# Mutating a minibinder against a Capnocytophaga amidase

The target was N-acetylmuramoyl-L-alanine amidase from Capnocytophaga.

Target sequence: MKFLHYIFLGVLCALPMLGQSQKKPVFKVVLDAGHGGKDPGKVVNKNIYEKDVVLKIVLLVGKKLEAHPDIKVIYTRKTDELIDLYERGAIANRNKADVFVSVHCNAHETQVDGA

Starting binder sequence: MKLLLIFPITPNKNLKTKGSNKPLTLIFDTKGANEEEVKKFLKILREITGNDDEEAWKKLFELMIELIDENTSDERKILLVAEIITETVKIIKQ

The predicted pose of the binder on its target:
């Protein structure tokens, strides 16, 4: 019955691997709100700048994604600050991001063409 | 409103960029966009991701159609963009 023990031992080795919590890699998302600080981006509306709109979007996305325990969210900024272009990419590379999302809204049409 | 979405996407097994691990940049301009442009954008995204979840694609389409509707308020557009990005990340993750 020794080879029957090997069969059960083989199944048992597979069962511990199946019964082990298989740690799936955490899915890493870097969220990048464009502009910030002294770089307001475009004026979207009176007293509303691109930097503020895209930050609001990024924070909303981050909140939704963070509800998923298998997703890790990394922000290039969470406040009104200017992050250097190279640092934005470096954050993604350093963290081995699976997805890098940069949010920009080039010019809302607040100008009236007709002049 | 122009939305620049930049995805450093690992290619799906079924849609490999042979010999390339370059990030893919997707740009969608919502200003003056129409249903045909939404369909083209989602077709590209579907080919890149290889995701076959029809319910997810239908949801994303409906969100984007509302986003480009001229009657959608600016406040609603912000929420739609956030949901569109969230759903896109989930599609890429799958």
């Amino acid at each position: 019955m020794k080879f029957l023990h090997y069969i059960f031992l083989g199944v048992l080795c597979a069962l511990p691997m199946l019964g082990q919590s298989q740690k799936k890699p955490v899915f890493k998302v870097v969220l990048d709100a464009g502009h910030g600080g002294k770089d307001p981006g475009k004026v979207v509306n009176k007293n509303i700048y691109e930097k503020d709109v895209v930050l609001k979007i990024v924070l909303l996305v981050g909140k939704k994604l963070e509800a998923h325990p298998d997703i890790k969210v990394i922000y290039t900024r969470k406040t009104d600050e200017l992050i250097d272009l190279y640092e934005r990419g470096a954050i993604a590379n350093r963290n081995k991001a699976d997805v890098f999302v940069s949010v920009h809204c080039n010019a809302h049409e607040t100008q009236v063409d007709g002049a | 409103m122009k939305l620049l979405l930049i995805f450093p996407i690992t290619p799906n097994k079924n849609l490999k960029t042979k010999g390339s691990n370059k990030p893919l940049t997707l740009i969608f301009d919502t200003k003056g966009a129409n249903e045909e442009e939404v369909k083209k954008f989602l077709k590209i995204l579907r080919e890149i991701t290889g995701n076959d979840d029809e319910e997810a694609w239908k949801k994303l389409f409906e969100l984007m159609i509302e986003l480009i509707d001229e009657n959608t308020s600016d406040e609603r557009k912000i929420l739609l963009v956030a949901e569109i990005i969230t759903e896109t990340v989930k599609i890429i993750k799958q």

All structures and outcomes here came from computed predictions of the interface, not from measurements.

## The first strand and its neighbours

The first variant combined L4N, in the binder's first strand, with D74Y, in its third helix, and was predicted to bind about as well as the starting design. Leu4 had formed a backbone hydrogen bond with target His104, whereas Asn4 paired with target Ser102. Binder Lys2 likewise moved from target Asn106 to His104, so the strand had slipped by two residues. Tyr74 reached target Val44 and Ile48, where Asp74 had lacked a lasting partner, but binder Pro8 left target Phe100. The starting design remained the reference, the design on which the next variant was built.

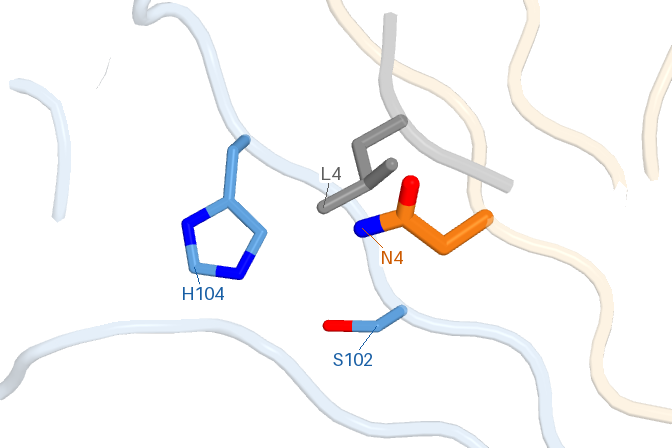
L4N near target Ser102 and His104, with the old side chain in gray, the new one in orange and target residues in blue. In every panel, a dashed line is a polar contact in that particular model; the text counts only contacts that most of the models share.

Pairing D74Y with the strand mutation L5F also left predicted affinity about the same. Unlike Leu5, Phe5 found a steady partner in target Val101, and Tyr74 again met target Val44. The strand slipped as before, however, and binder Ile78 lost target Val53. The new hydrophobic contacts may only have made up for those given away.

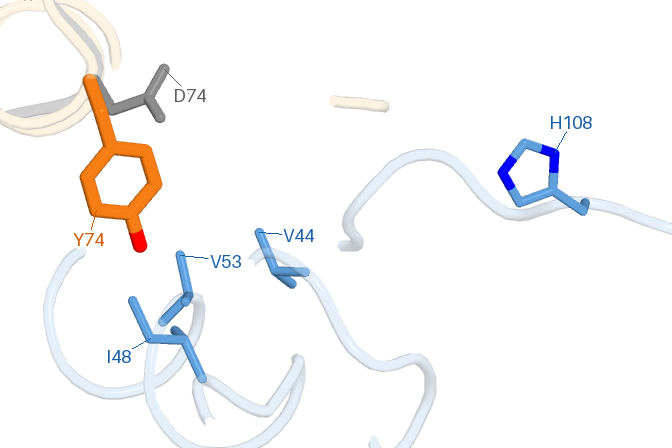
D74Y with target Val44, Ile48, Val53 and His108.

A variant carrying L3F and L4K, both in the first strand, was predicted to bind better. Leu3 had only grazed target His104 and Cys105, while Phe3 settled against Ile57 and Cys105. Lys4 kept the backbone hydrogen bond with target His104. As the pose adjusted, binder Lys2 gained contact with target His108, and binder Ile85 with target Val101. The larger aromatic ring plausibly bridged the target's helix and strand better than leucine, although the mutations were not tested separately. This variant became the reference.

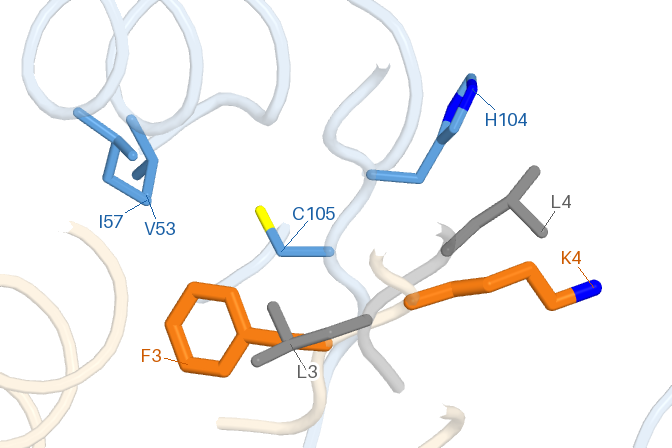
L3F and L4K beside target Val53, Ile57, His104 and Cys105.

Predicted affinity was lower when L5T in the strand was combined with N14M in a loop. Leu5 had lightly touched target Ser102 and Val103, but the binder now adopted a different pose, with Thr5 brushing Val44, Cys105 and Ala107. Met14 lost the faint contact that Asn14 had made with target Phe27 and Asp98. Such marginal contacts did not explain the rearrangement, and neither mutation was kept.

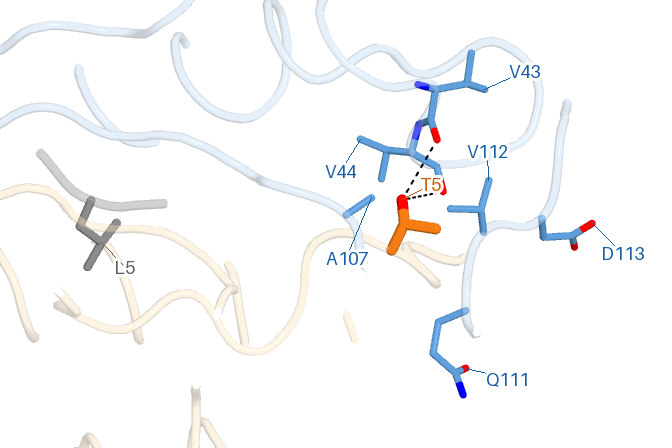
L5T with target Val43, Val44, Ala107 and Gln111 to Asp113, the old binder laid onto the new pose.

The variant with F3V in the strand and V89T in the third helix was expected to be a much weaker binder. In a different pose, Val3 merely skimmed target Val101 and Ser102, giving up the phenylalanine's hold on Ile57 and Cys105. Val89 had rested against target Val29 and Leu65, whereas Thr89 lay against Phe27. Shrinking one hydrophobic side chain and making another polar probably undermined the strand and helix together.

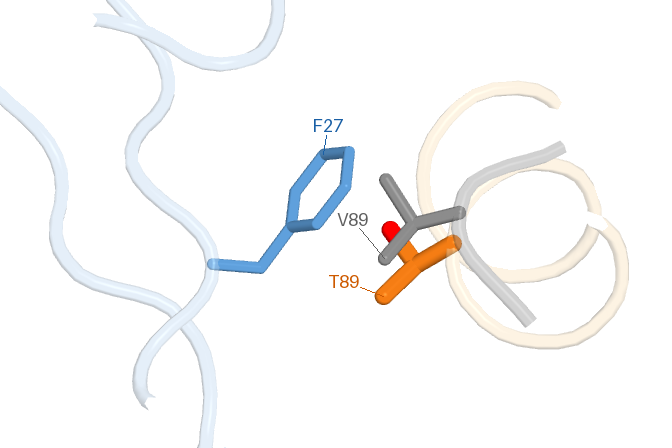
V89T and target Phe27, with the old binder superimposed on the new pose.

## The third helix and the strand backbone

The loop mutation K31L and the helix mutation K93Q together made little difference to predicted affinity. Binder position 31 had no lasting target contact with either side chain. Gln93 stayed against target Phe27 and Ile71 and replaced the lysine's salt bridge to Asp70 with a hydrogen bond, suggesting that the charge was dispensable. Elsewhere, binder Ile6 lost its packing against target Ser102. The reference was unchanged.

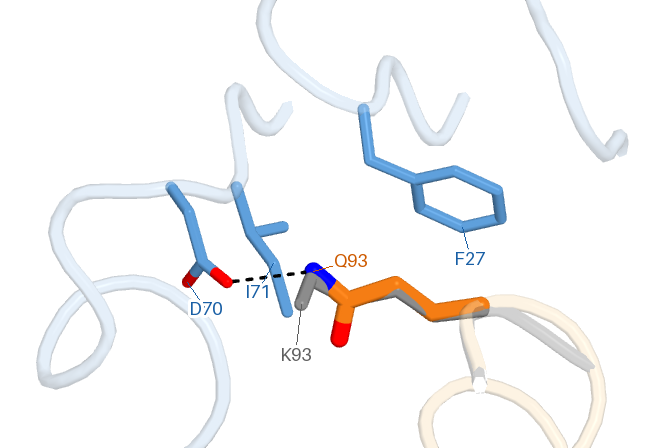
K93Q among target Phe27, Asp70 and Ile71.

With K4P and P8E in the strand, the binder was again predicted to bind about as well as the reference. Pro4 paired with the backbone of target Asn106 instead of His104 and also contacted Glu109. Pro8 had leaned on target Phe100, whereas Glu8 hydrogen-bonded to His104 and to the backbone of Ser102. Binder Phe3 gained target Val44 and Val53, and binder Leu5 gained Ile57, while binder Met1 and Lys2 lost contacts. The strand seemed to accommodate the mutations by sliding into another register, and neither was carried forward.

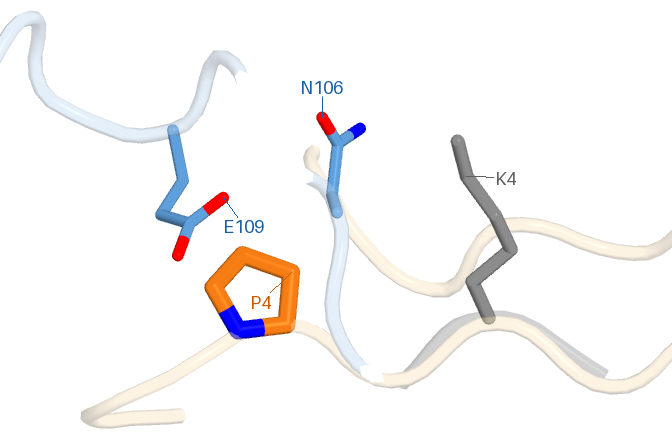
K4P near target Asn106 and Glu109, with the old binder overlaid on the new pose.

Combining M1R at the binder's amino terminus with A82Q in the third helix gave a far lower predicted affinity. Met1 had lain against target Val44, but Arg1 only brushed Asn45. Gln82 kept the alanine's contact with target Leu60 and added a hydrogen bond to Lys64, though in a different overall pose. The lost hydrophobic contact or the extra bulk between the helices could have been responsible. Either way, a new hydrogen bond did not guarantee a better prediction.

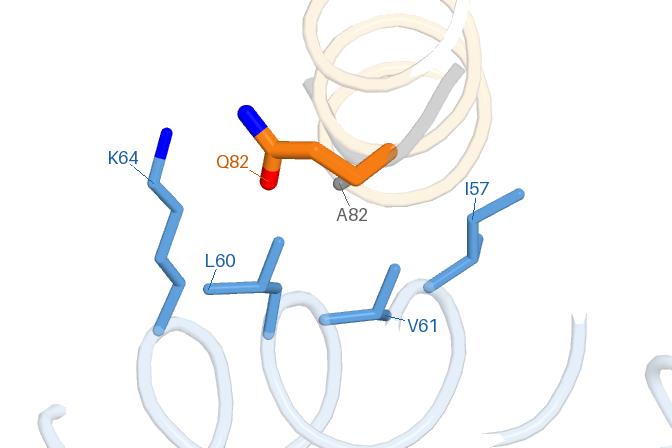
A82Q facing target Ile57, Leu60, Val61 and Lys64.

## Side chains along the first strand

The variant with F3I and F7I was predicted to bind worse. Ile7 preserved the contact that Phe7 had made with target Val101, but Ile3 lost target Ile57 and scarcely reached His104 and Cys105, much like the original leucine. The pose shifted, and packing was lost between binder Lys2 and target His108 and between binder Ile6 and target Ser102. The contacts pointed to position 3 as the likelier cause, without excluding position 7.

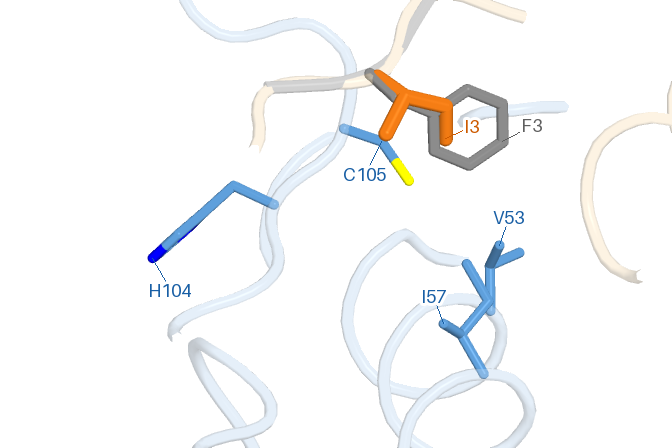
F3I alongside target Val53, Ile57, His104 and Cys105.

K2L with I6V produced a binder expected to be about as strong as the reference, which stayed in place. Leu2 retained the backbone hydrogen bond to target Asn106 and the contact with His108, and added Ala107. Val6 kept the backbone bond to target Ser102 but lost the isoleucine's packing there. Both positions apparently allowed some side-chain variation while the strands stayed paired.

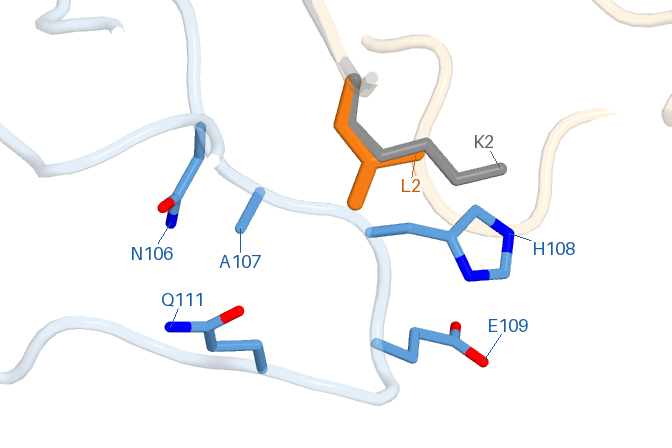
K2L with target Asn106, Ala107, His108, Glu109 and Gln111.

Predicted affinity fell with F3Y and I6M. Tyr3 still sat against target Ile57 and Cys105, and Met6 kept both the backbone bond and the packing at target Ser102, so the local contacts offered little explanation. The pose did shift, separating binder Lys2 from target His108 and binder Ile78 from target Ile57. The tyrosine hydroxyl may have suited this nonpolar site poorly, or methionine may have supported the strand less well than beta-branched isoleucine or valine.

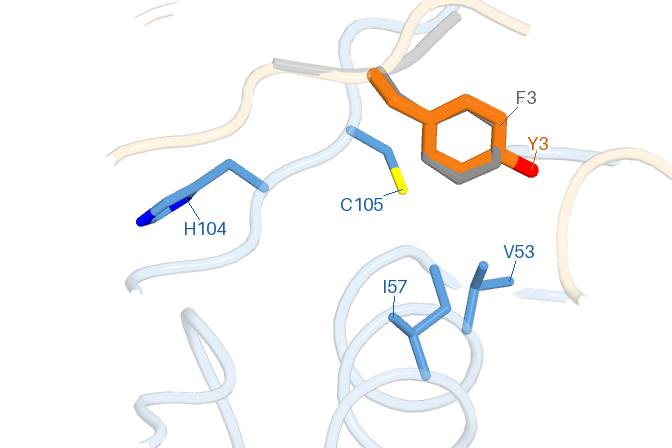
F3Y next to target Val53, Ile57, His104 and Cys105.

The variant with P8L in the strand and T10R in the following loop was expected to be a stronger binder. Leu8 kept the proline's contact with target Phe100 and added a backbone hydrogen bond to it, plausibly because leucine has the amide hydrogen that proline lacks. Thr10 had made no steady contact, whereas Arg10 hydrogen-bonded to the backbone of target Ala97, paired backbone to backbone with Asp98 and lay against it. Binder Ile6 lost its packing at target Ser102, but the pairing now extended farther along the target. Either mutation or both could have supplied the gain, and both entered the new reference.

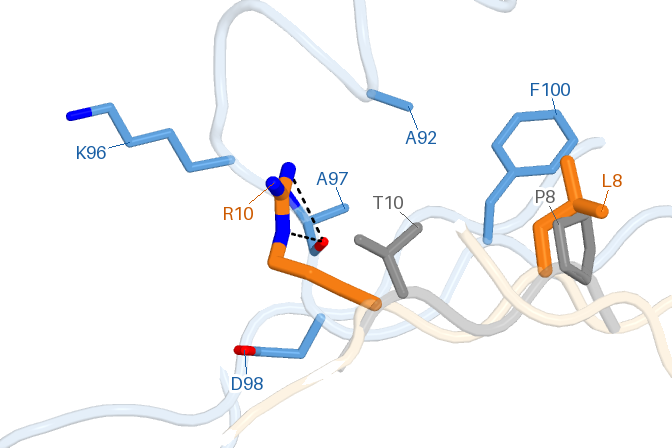
P8L and T10R with target Ala92, Lys96, Ala97, Asp98 and Phe100.

Introducing I6P and L8K into that strand gave a variant predicted to bind far worse. Pro6 lost the backbone bond to target Ser102, and Lys8 abandoned target Phe100 for a glancing contact with Ala107. Binder Lys2 and Lys4 also lost their backbone bonds, and binder Phe3 left target Cys105. In the shifted pose, binder Pro23 lay against target Ala97, Val99 and Phe100. The strand pairing had come apart, possibly because a proline now interrupted its middle, though Lys8 may have contributed.

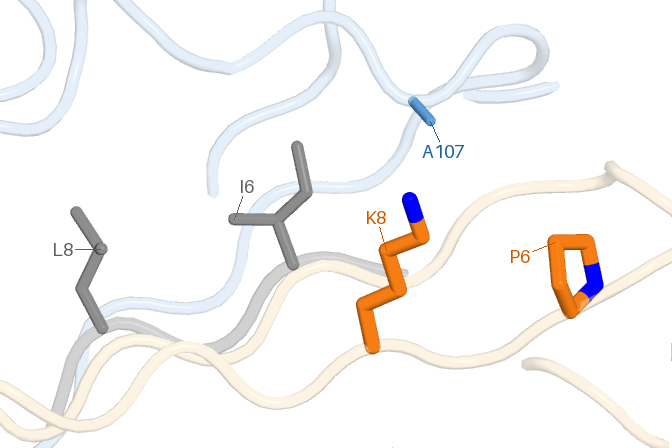
I6P and L8K with target Ala107, the old binder laid onto the new pose.

## The helix face and the adjoining strand

K31E in a loop and K93V near the end of the third helix left predicted affinity essentially unchanged and were not kept. Lys31 had been in slight contact with target Glu109, and Glu31 put a like charge close to it. Val93 gave up the salt bridge to target Asp70 but stayed against Phe27 and Ile71. As with glutamine earlier, this suggested that position 93 did not need a positive charge.

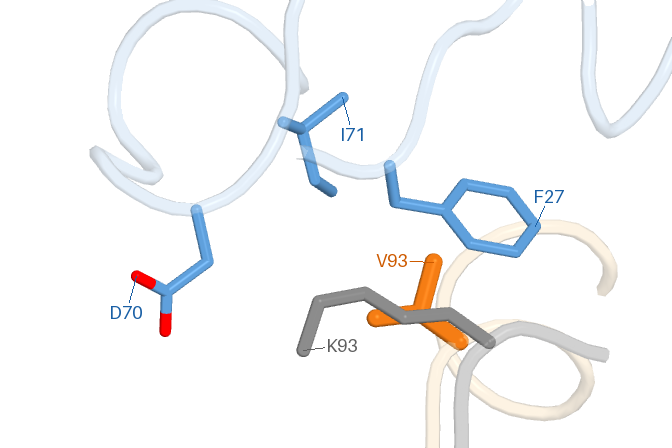
K93V beside target Phe27, Asp70 and Ile71.

A much weaker binder was expected from I6P in the strand together with V81I in the helix. Ile81 contacted target Ile57, just as Val81 had. Pro6 rested against target Ser102 in a shifted pose but lacked the isoleucine's backbone hydrogen bond. Crowding by Ile81 could not be ruled out, but both variants containing I6P had lost this bond and fared far worse, making proline the likelier cause.

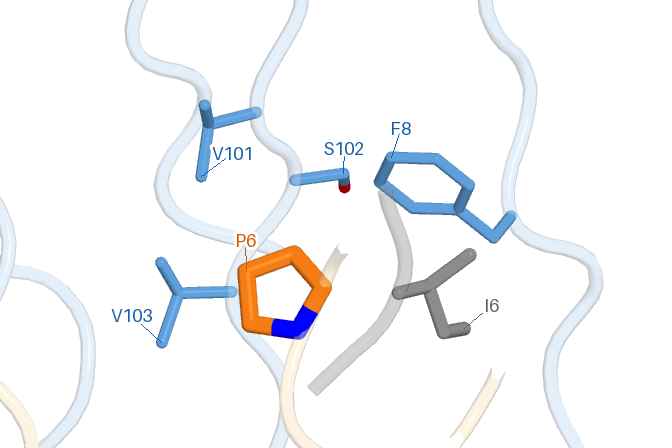
I6P with target Phe8, Val101, Ser102 and Val103, the old binder superimposed on the new pose.

The variant with I9V in the strand and K90P in the helix was predicted to bind about as well as the reference and did not replace it. Ile9 had grazed target Asp98, and Val9 made similarly light contact with Asp98 and Val99. Lys90 had leaned on target His68, while Pro90 only skimmed Leu65 and His68. Binder Ile78, Thr86 and Ile92 lost contact with target Lys56, Leu65 and Val99, respectively. Proline often distorts a helix, and the contacts did not explain why these losses were tolerated.

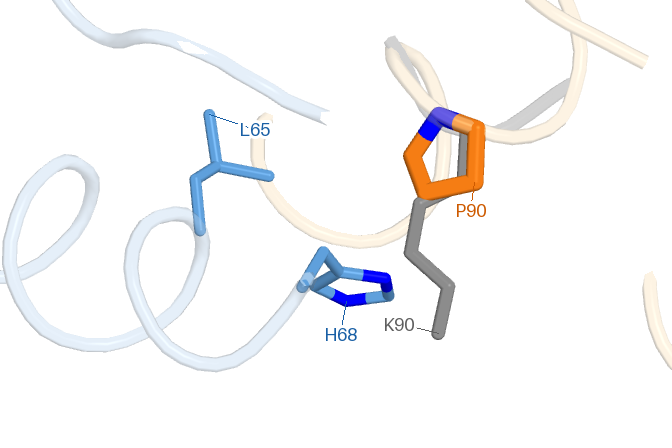
K90P near target Leu65 and His68.

## The whole interface

The best design overall carried L3F, L4K, P8L and T10R. It was predicted to bind far better than the starting design, and its interface was modelled with confidence.

Final binder sequence: MKFKLIFLIRPNKNLKTKGSNKPLTLIFDTKGANEEEVKKFLKILREITGNDDEEAWKKLFELMIELIDENTSDERKILLVAEIITETVKIIKQ

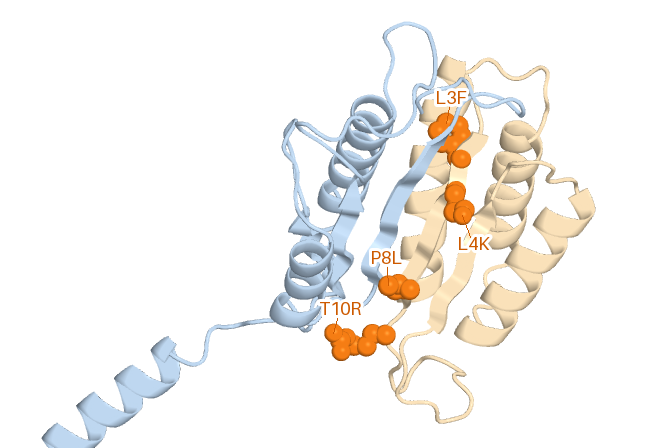
The final complex, with the target in pale blue, the binder in pale orange and side chains that differ from the start as orange spheres.

The predictions favored a binder strand paired along the target's own, with binder positions 2, 4, 6 and 8 bonded through the backbone to target Asn106, His104, Ser102 and Phe100, and position 10 continuing the pattern to Asp98. Binder Leu8 and Arg10 were favored as a pair, while positions 2 and 4 accepted other side chains. At binder position 3, designs with phenylalanine against target Ile57 and Cys105 outperformed those with leucine, isoleucine, valine or tyrosine, though each comparison included another mutation. Isoleucine or valine suited position 6, and binder Phe7 covered target Val101.

The favored design also laid a largely nonpolar helix face, made of binder Ile78, Val81, Ala82, Ile85, Thr86 and Val89, along the target helix from Val53 to Leu65. Binder position 93 reached target Phe27 and Ile71 with or without a charge. The predictions argued most consistently against proline at position 6 and against replacing Phe3. More tentatively, since each was seen only in one paired change, they discouraged polar replacements for binder Met1, Leu5, Ala82 and Val89.